# Fitting a minibinder to a putative aldolase

How can a small protein grip a surface where charged side chains, which favor water, lie beside nonpolar ones, which favor burial? That is the problem posed by a largely helical site on the putative 4-hydroxy-4-methyl-2-oxoglutarate aldolase from Comamonadaceae.

Target sequence: MLTIGPAFERPSIDLIEAYRHLPVATISDVLGPGHVMNASVRALRPGMRLLGAAYTLKLPPADNLGMHVAVREANAGDVIVAEQSGGALGAPVGEIMAMAAMHKGLAGIVLNGAVRDAEKLRAEPWPVFAACIYAQQCRKDGPAWLQTTIDCAGVTVHPGDLIVGDDDGVVVVPFASIASVAQEVVKKMEKESLRIASIAQGFISPAWLDAAIERAGLVLSVNQ

Starting minibinder, 64 residues: MPHKYSDQEVESFEQTLLKFNKKFIEAGAKKDDKKRKKSKKKFQRAAATVDKARANNAAVDAAQ

The predicted pose of the binder on its target:
């Protein structure tokens, strides 16, 4: 059985583009905890960058029929966000699946699960983020859940949420927050630039450090 | 062999990108279509400059 949810709204192209150079770590700082996928989900190759509206997919452990359907149904510019529920007993994505998604114009794939053909996938600039690499192929029988709210790598993802990935991992920006988060990230980056310049001038410790030490309490450990 | 940009040059390009990204976001929030179109062009050019500089440096580093 394949389940497909209702049509969903995507962020505007201009809002998505505003995130093109925003760091995942800074976005996470603004959002607070609970928006970054588990640390096991990594760019397949350093320097891959993921950016687009979430097209959600839930798969069983060793069946990728739903991935074929998601590549067909997603819009150009979408990121397929897939949870391989129950573990990675097969790889839903290999070279052929990635080539199909790339030629469809999808922005990339993030999979809490396995990929294969790692050497070929790493050679391409098209971004793939995954939890592991595993050679076993999948069945094509279903079930699958497309365009529904899913939990992926510890984060609740709604269709149309903004997906941003870099070498620090993958963060999910809730659809309703995309504009306000972009504004706050830029403000934070400006403050960080000033702080970096002050470190270069010899101001090593942040201004808040003394207060934080006082709150934590400082006890000298001395051997006698 | 592509040109290698210094760390200081890359940082300058990144600061310019941050400036125009902020203006683009602000113009969108105020729904000022004229400022939005103007700032979008500047943002896109600044982004392309950073992308080119990073790509050039990666190519030079890989050739070593």
């Amino acid at each position: 059985m394949l389940t497909i949810g209702p049509a969903f709204e995507r962020p505007s192209i201009d809002l998505i583009e505003a995130y093109r150079h925003l760091p995942v770590a800074t976005i996470s700082d603004v959002l607070g905890p609970g928006h970054v996928m588990n640390a096991s989900v990594r760019a397949l190759r350093p320097g891959m960058r993921l950016l687009g509206a979430a097209y959600t997919l839930k798969l069983p452990p060793a069946d990728n029929l739903g991935m074929h359907v998601a590549v067909r149904e997603a819009n150009a510019g979408d990121v397929i966000v897939a949870e391989q529920s129950g573990g990675a007993l097969g790889a839903p994505v290999g070279e052929i699946m990635a080539m199909a998604a790339m030629h469809k114009g999808l922005a990339g794939i993030v999979l809490n699960g396995a990929v294969r053909d790692a050497e070929k996938l790493r050679a391409e600039p098209w971004p793939v983020f995954a939890a592991c690499i595993y050679a076993q192929q999948c069945r094509k029988d279903g079930p699958a859940w497309l365009q529904t709210t899913i939990d992926c790598a510890g984060v609740t993802v709604h269709p149309g949420d903004l997906i941003v990935g870099d070498d620090d991992g993958v963060v999910v920006v809730p659809f309703a927050s995309i504009a306000s988060v972009a504004q706050e990230v830029v403000k934070k980056m400006e403050k960080e630039s000033l702080r970096i310049a002050s470190i270069a001038q010899g101001f090593i410790s942040p201004a808040w450090l003394d207060a934080a030490i006082e709150r934590a309490g400082l006890v000298l450990s001395v051997n006698q | 062999m592509p040109h290698k940009y210094s760390d200081q040059e890359v940082e300058s390009f990144e600061q310019t990108l941050l400036k125009f990204n902020k203006k683009f976001i602000e113009a969108g929030a105020k729904k000022d279509d004229k400022k939005r179109k103007k700032s979008k062009k500047k943002f896109q050019r600044a982004a392309a400059t950073v992308d080119k500089a990073r790509a050039n440096n990666a190519a030079v580093d890989a050739a070593q």

All structures and binding changes here are computed predictions, not laboratory observations. Every edit is in the binder, and each mutant is compared with the template, meaning the best design so far.

## 1. F43H

What happens when histidine replaces phenylalanine in helix 2? Predicted binding is weaker. In the template, F43 rests against target E17, while the mutant has no reliably modelled placement. The more polar ring may suit this spot less well.

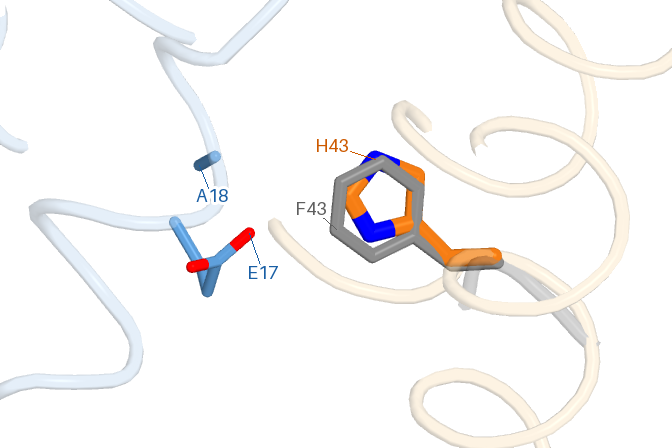
F43H beside target E17 and A18, with the old side chain gray, the new one orange and target residues blue. The close-ups each come from a single predicted structure, whose polar contacts are dashed; the text counts only contacts that most of the models share.

## 2. F24R and D51T

How does the binder fare with one edit in each helix? Predicted affinity is far lower. Binder F24 in helix 1 lies against target D14, and binder D51 in helix 2 hydrogen-bonds to target H21. The mutant's pose is uncertain. Losing the aromatic surface or the carboxylate could matter, but the pair cannot be separated.

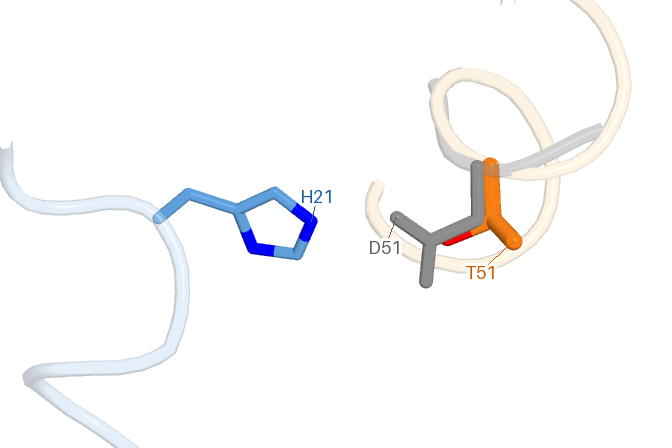
D51T near target H21, with the mutant laid onto the template's pose.

## 3. I25L and R54H

What follows from pairing an isomer swap with a change from arginine to histidine? This mutant is expected to be a much weaker binder. In helix 1, I25 nestles among target A18, A182 and Q183, whereas binder R54 in helix 2 only grazes target H21. No dependable complex emerges. The closer packing makes I25L the likelier cause, though it is not tested alone.

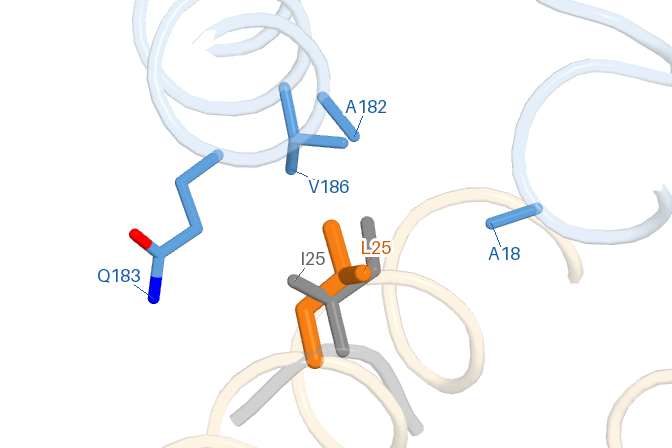
I25L overlaid on the template's pose, among target A18, A182, Q183 and V186.

## 4. R36P

What does proline do at this helix 2 position? Predicted affinity decreases. Binder R36 makes only marginal contact with target D14, and the mutant cannot be placed with confidence. Proline lacks a backbone amide hydrogen, so it may disturb the helix that also presents binder K40 to the same aspartate.

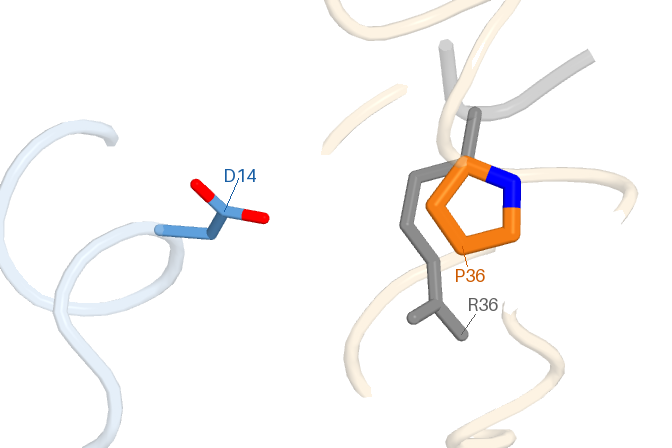
R36P near target D14.

## 5. L18V

Can valine stand in for leucine in helix 1? Predicted binding is much weaker. Binder L18 spans target V186, M189 and E190, and with valine the binding mode is unresolved. The shorter side chain probably reaches this largely nonpolar patch poorly, and its branching near the backbone is less suited to a helix.

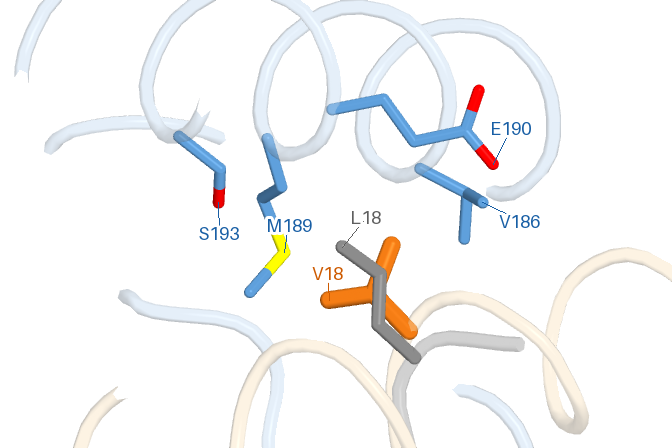
L18V facing target V186, M189, E190 and S193.

## 6. F43V

How does valine compare with phenylalanine at position 43? Predicted affinity is about the same, so the template stays. V43 gives up the packing against target E17 and just brushes target H21. Binder F24 gains contact with target E17 and A18, and binder R36 with target D14. Meanwhile, binder L18 loses target V186, and binder D51 loses its hydrogen bond to target H21.

These shifts may cancel. Taken with F43H, the result suggests that nonpolar character matters more here than a ring.

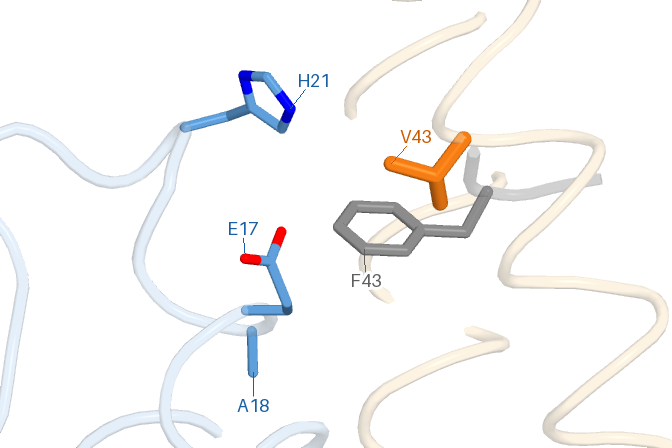
F43V with target E17, A18 and H21.

## 7. I25S

What if position 25 becomes small and polar? Predicted affinity decreases sharply. Binder I25 covers target A18, A182 and Q183, while the serine mutant has no trustworthy pose. Alanines leave room for a sizeable nonpolar partner, and serine presumably cannot fill that space.

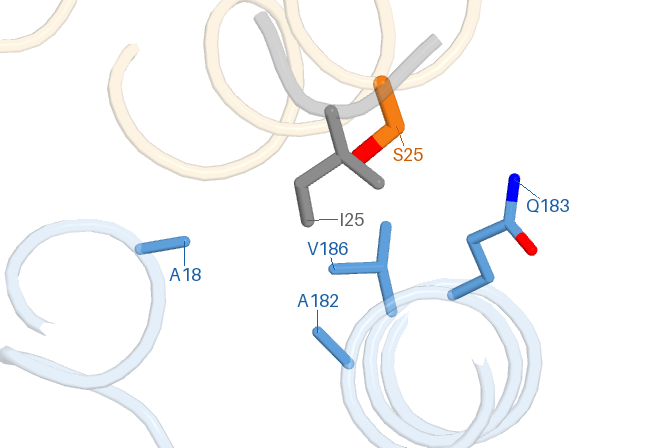
I25S laid onto the template's pose, near target A18, A182, Q183 and V186.

## 8. E11L

Does exchanging glutamate for leucine in helix 1 matter? The mutant is superior by the score and becomes the template. Neither side chain touches the target steadily, although binder F24 gains packing against target A18. Leucine might stabilize the helix, but the contacts do not directly explain the result.

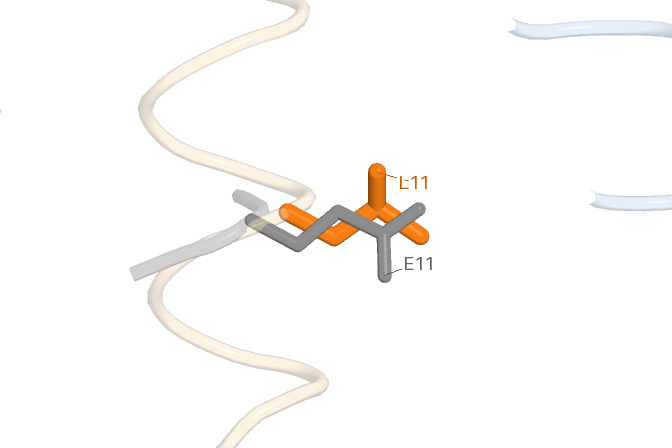
E11L, with no target residue close enough to be drawn.

## 9. A47Q

What comes of a longer, polar side chain at position 47 in helix 2? Predicted binding is essentially unchanged, and the edit is not kept. Alanine scarcely reaches target H21, whereas glutamine hydrogen-bonds to target E17 and R20 and lies against R20 and H21. Binder D51 gains a salt bridge to target R20, but binder R36 loses the one it makes to target D14 in the current template. That loss, plus the cost of stripping water from polar groups, may offset the gains.

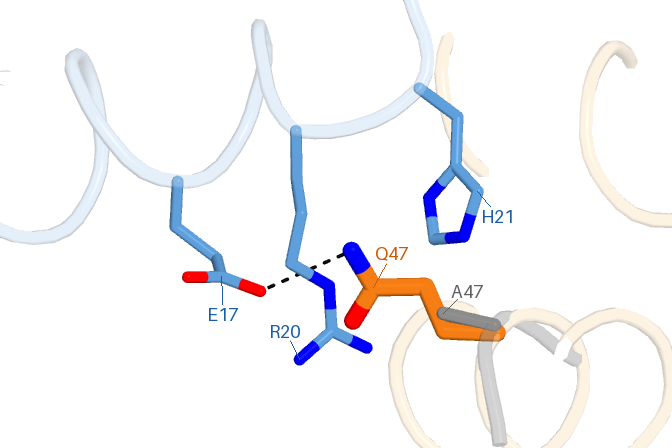
A47Q beside target E17, R20 and H21.

## 10. I25S

Does serine behave differently now that the template carries E11L? Predicted affinity is again far lower. Isoleucine still sits against target A18, A182 and Q183 in the template, and its replacement again leaves the complex uncertain. The benefit of E11L apparently cannot make up for that packing.

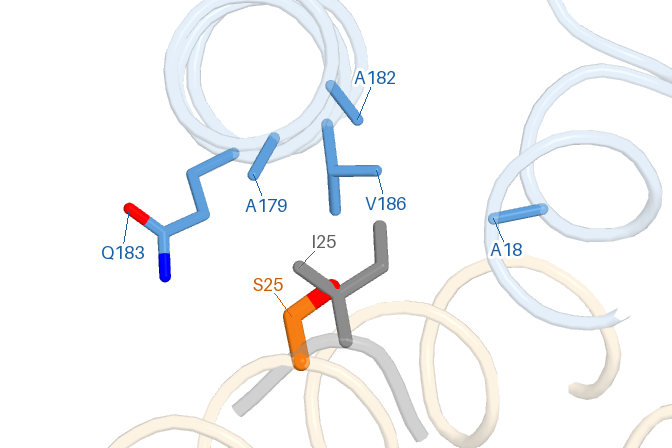
I25S superimposed on the template's pose, with target A18, A179, A182, Q183 and V186.

## 11. K22R and F43Y

What do two conservative edits do together? Predicted affinity increases, and both enter the template. In helix 1, R22 keeps lysine's salt bridge to target E190 but loses its packing against target V186, which binder N21 now contacts. In helix 2, Y43 still leans on target E17 and adds a hydrogen bond to its backbone, while losing contact with target A18.

Tyrosine offers a hydroxyl while retaining a large nonpolar ring, which may help, but neither edit can be credited alone.

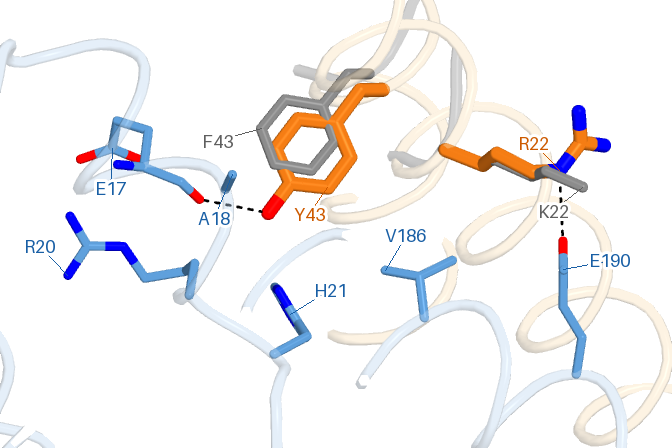
F43Y and K22R with target E17, A18, R20, H21, V186 and E190.

## 12. I25F and R36L

How do phenylalanine at 25 and leucine at 36 fare? The mutant is far inferior by the score. In the template, I25 fits against target A18, A182 and Q183, and binder R36 forms a salt bridge with target D14. The mutant's contacts cannot be assigned reliably. The ring may be too bulky, and leucine cannot pair with a charge, so either edit could be responsible.

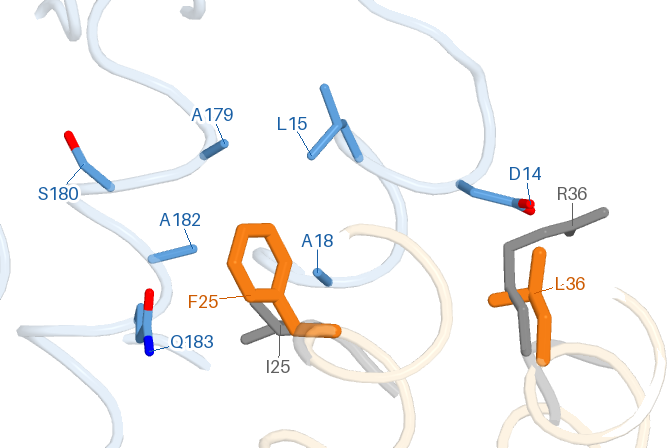
I25F and R36L amid target residues including D14, A18, A182 and Q183.

## 13. A29I

What is the effect of enlarging this helix 1 alanine? Predicted binding is stronger, and the edit is carried forward. Where alanine hardly meets target Q183, isoleucine settles against both A179 and Q183. Binder Y43 also picks up contact with target A18. The larger side chain plausibly extends the buried surface one helical turn beyond binder I25.

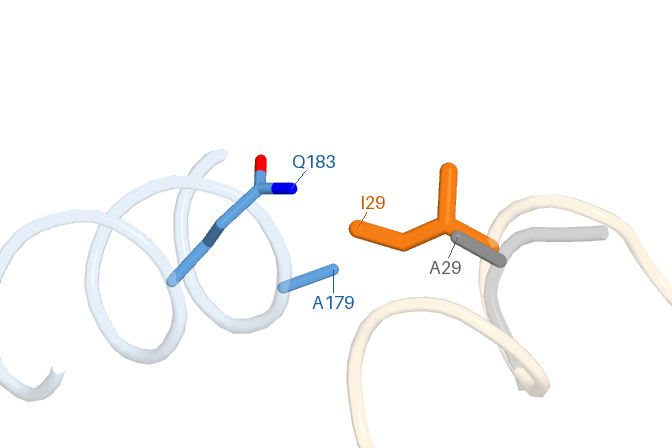
A29I next to target A179 and Q183.

## 14. L17I and R54I

What happens with isoleucine at both 17 and 54? A much weaker binder is expected, so the template is retained. Binder L17 in helix 1 presses against target H21, which binder R54 only skims. The mutant has no convincing bound arrangement. Altered branching at 17 may spoil the fit, but both mutants that change R54 fare badly, so a role for that arginine remains possible.

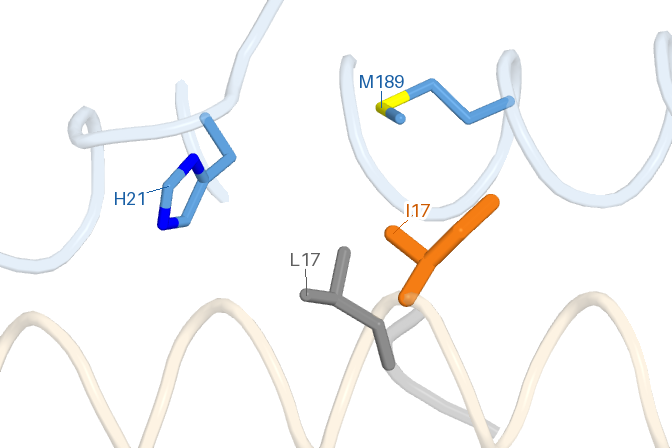
L17I near target H21 and M189.

## 15. G28M

What does methionine do in place of this helix 1 glycine? Predicted affinity is higher, and the mutant becomes the template. Glycine has no lasting target contact, while methionine reaches target D14 and L15. Its flexible, nonpolar chain probably covers previously unused surface, and replacing glycine may also steady the helix.

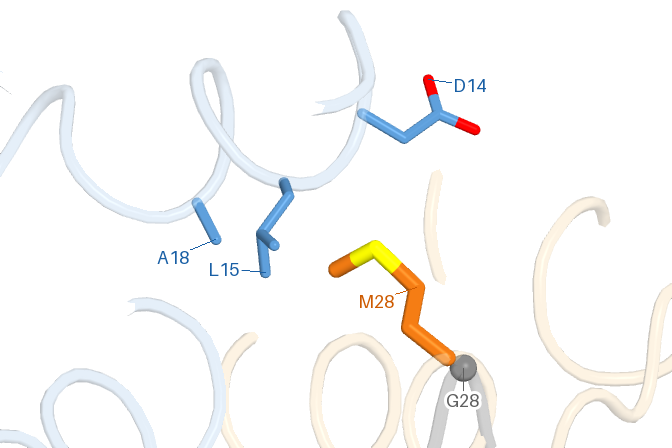
G28M with target D14, L15 and A18.

## What this target wants from a binder

The best design overall combines E11L, K22R, G28M, A29I and F43Y. Its predicted binding is far stronger than that of the start, and its interface is modelled with confidence.

Final sequence: MPHKYSDQEVLSFEQTLLKFNRKFIEAMIKKDDKKRKKSKKKYQRAAATVDKARANNAAVDAAQ

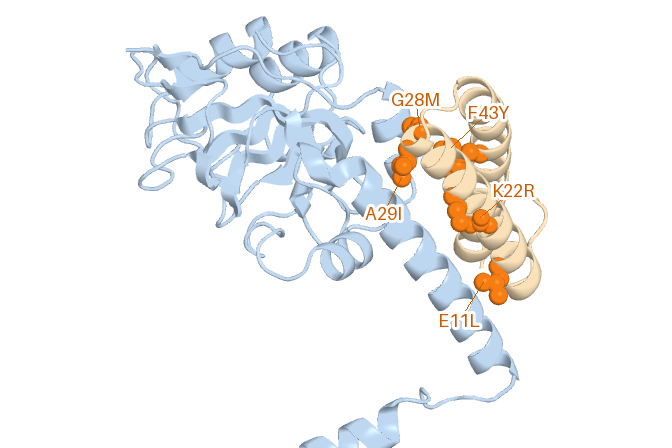
The final complex, with the target pale blue, the binder pale orange and side chains that differ from the start as orange spheres.

The predictions favor a nonpolar face on binder helix 1. Leucine at 18 covers target V186, M189 and E190, and isoleucine at 25 fits target A18, A182 and Q183. Methionine at 28 and isoleucine at 29 extend this face toward target L15 and A179. Binder L17 and F24 also pack here, though neither is tested alone. Leucine at 11 is favored without steady target contact.

Polar contacts surround this face. Binder R22 pairs with target E190, and binder R36 and K40 with target D14. Binder Q15, N21 and D51 hydrogen-bond to target S193, the A18 backbone and H21, respectively. Binder position 43 accepts phenylalanine or valine, and tyrosine is favored in combination with K22R.

The predictions disfavor valine at binder position 18, serine at 25, proline at 36 and histidine at 43. Paired edits also counsel caution at 17, 24, 51 and 54, and with leucine or phenylalanine at 25. Extra hydrogen bonds, as with A47Q, need not raise predicted affinity.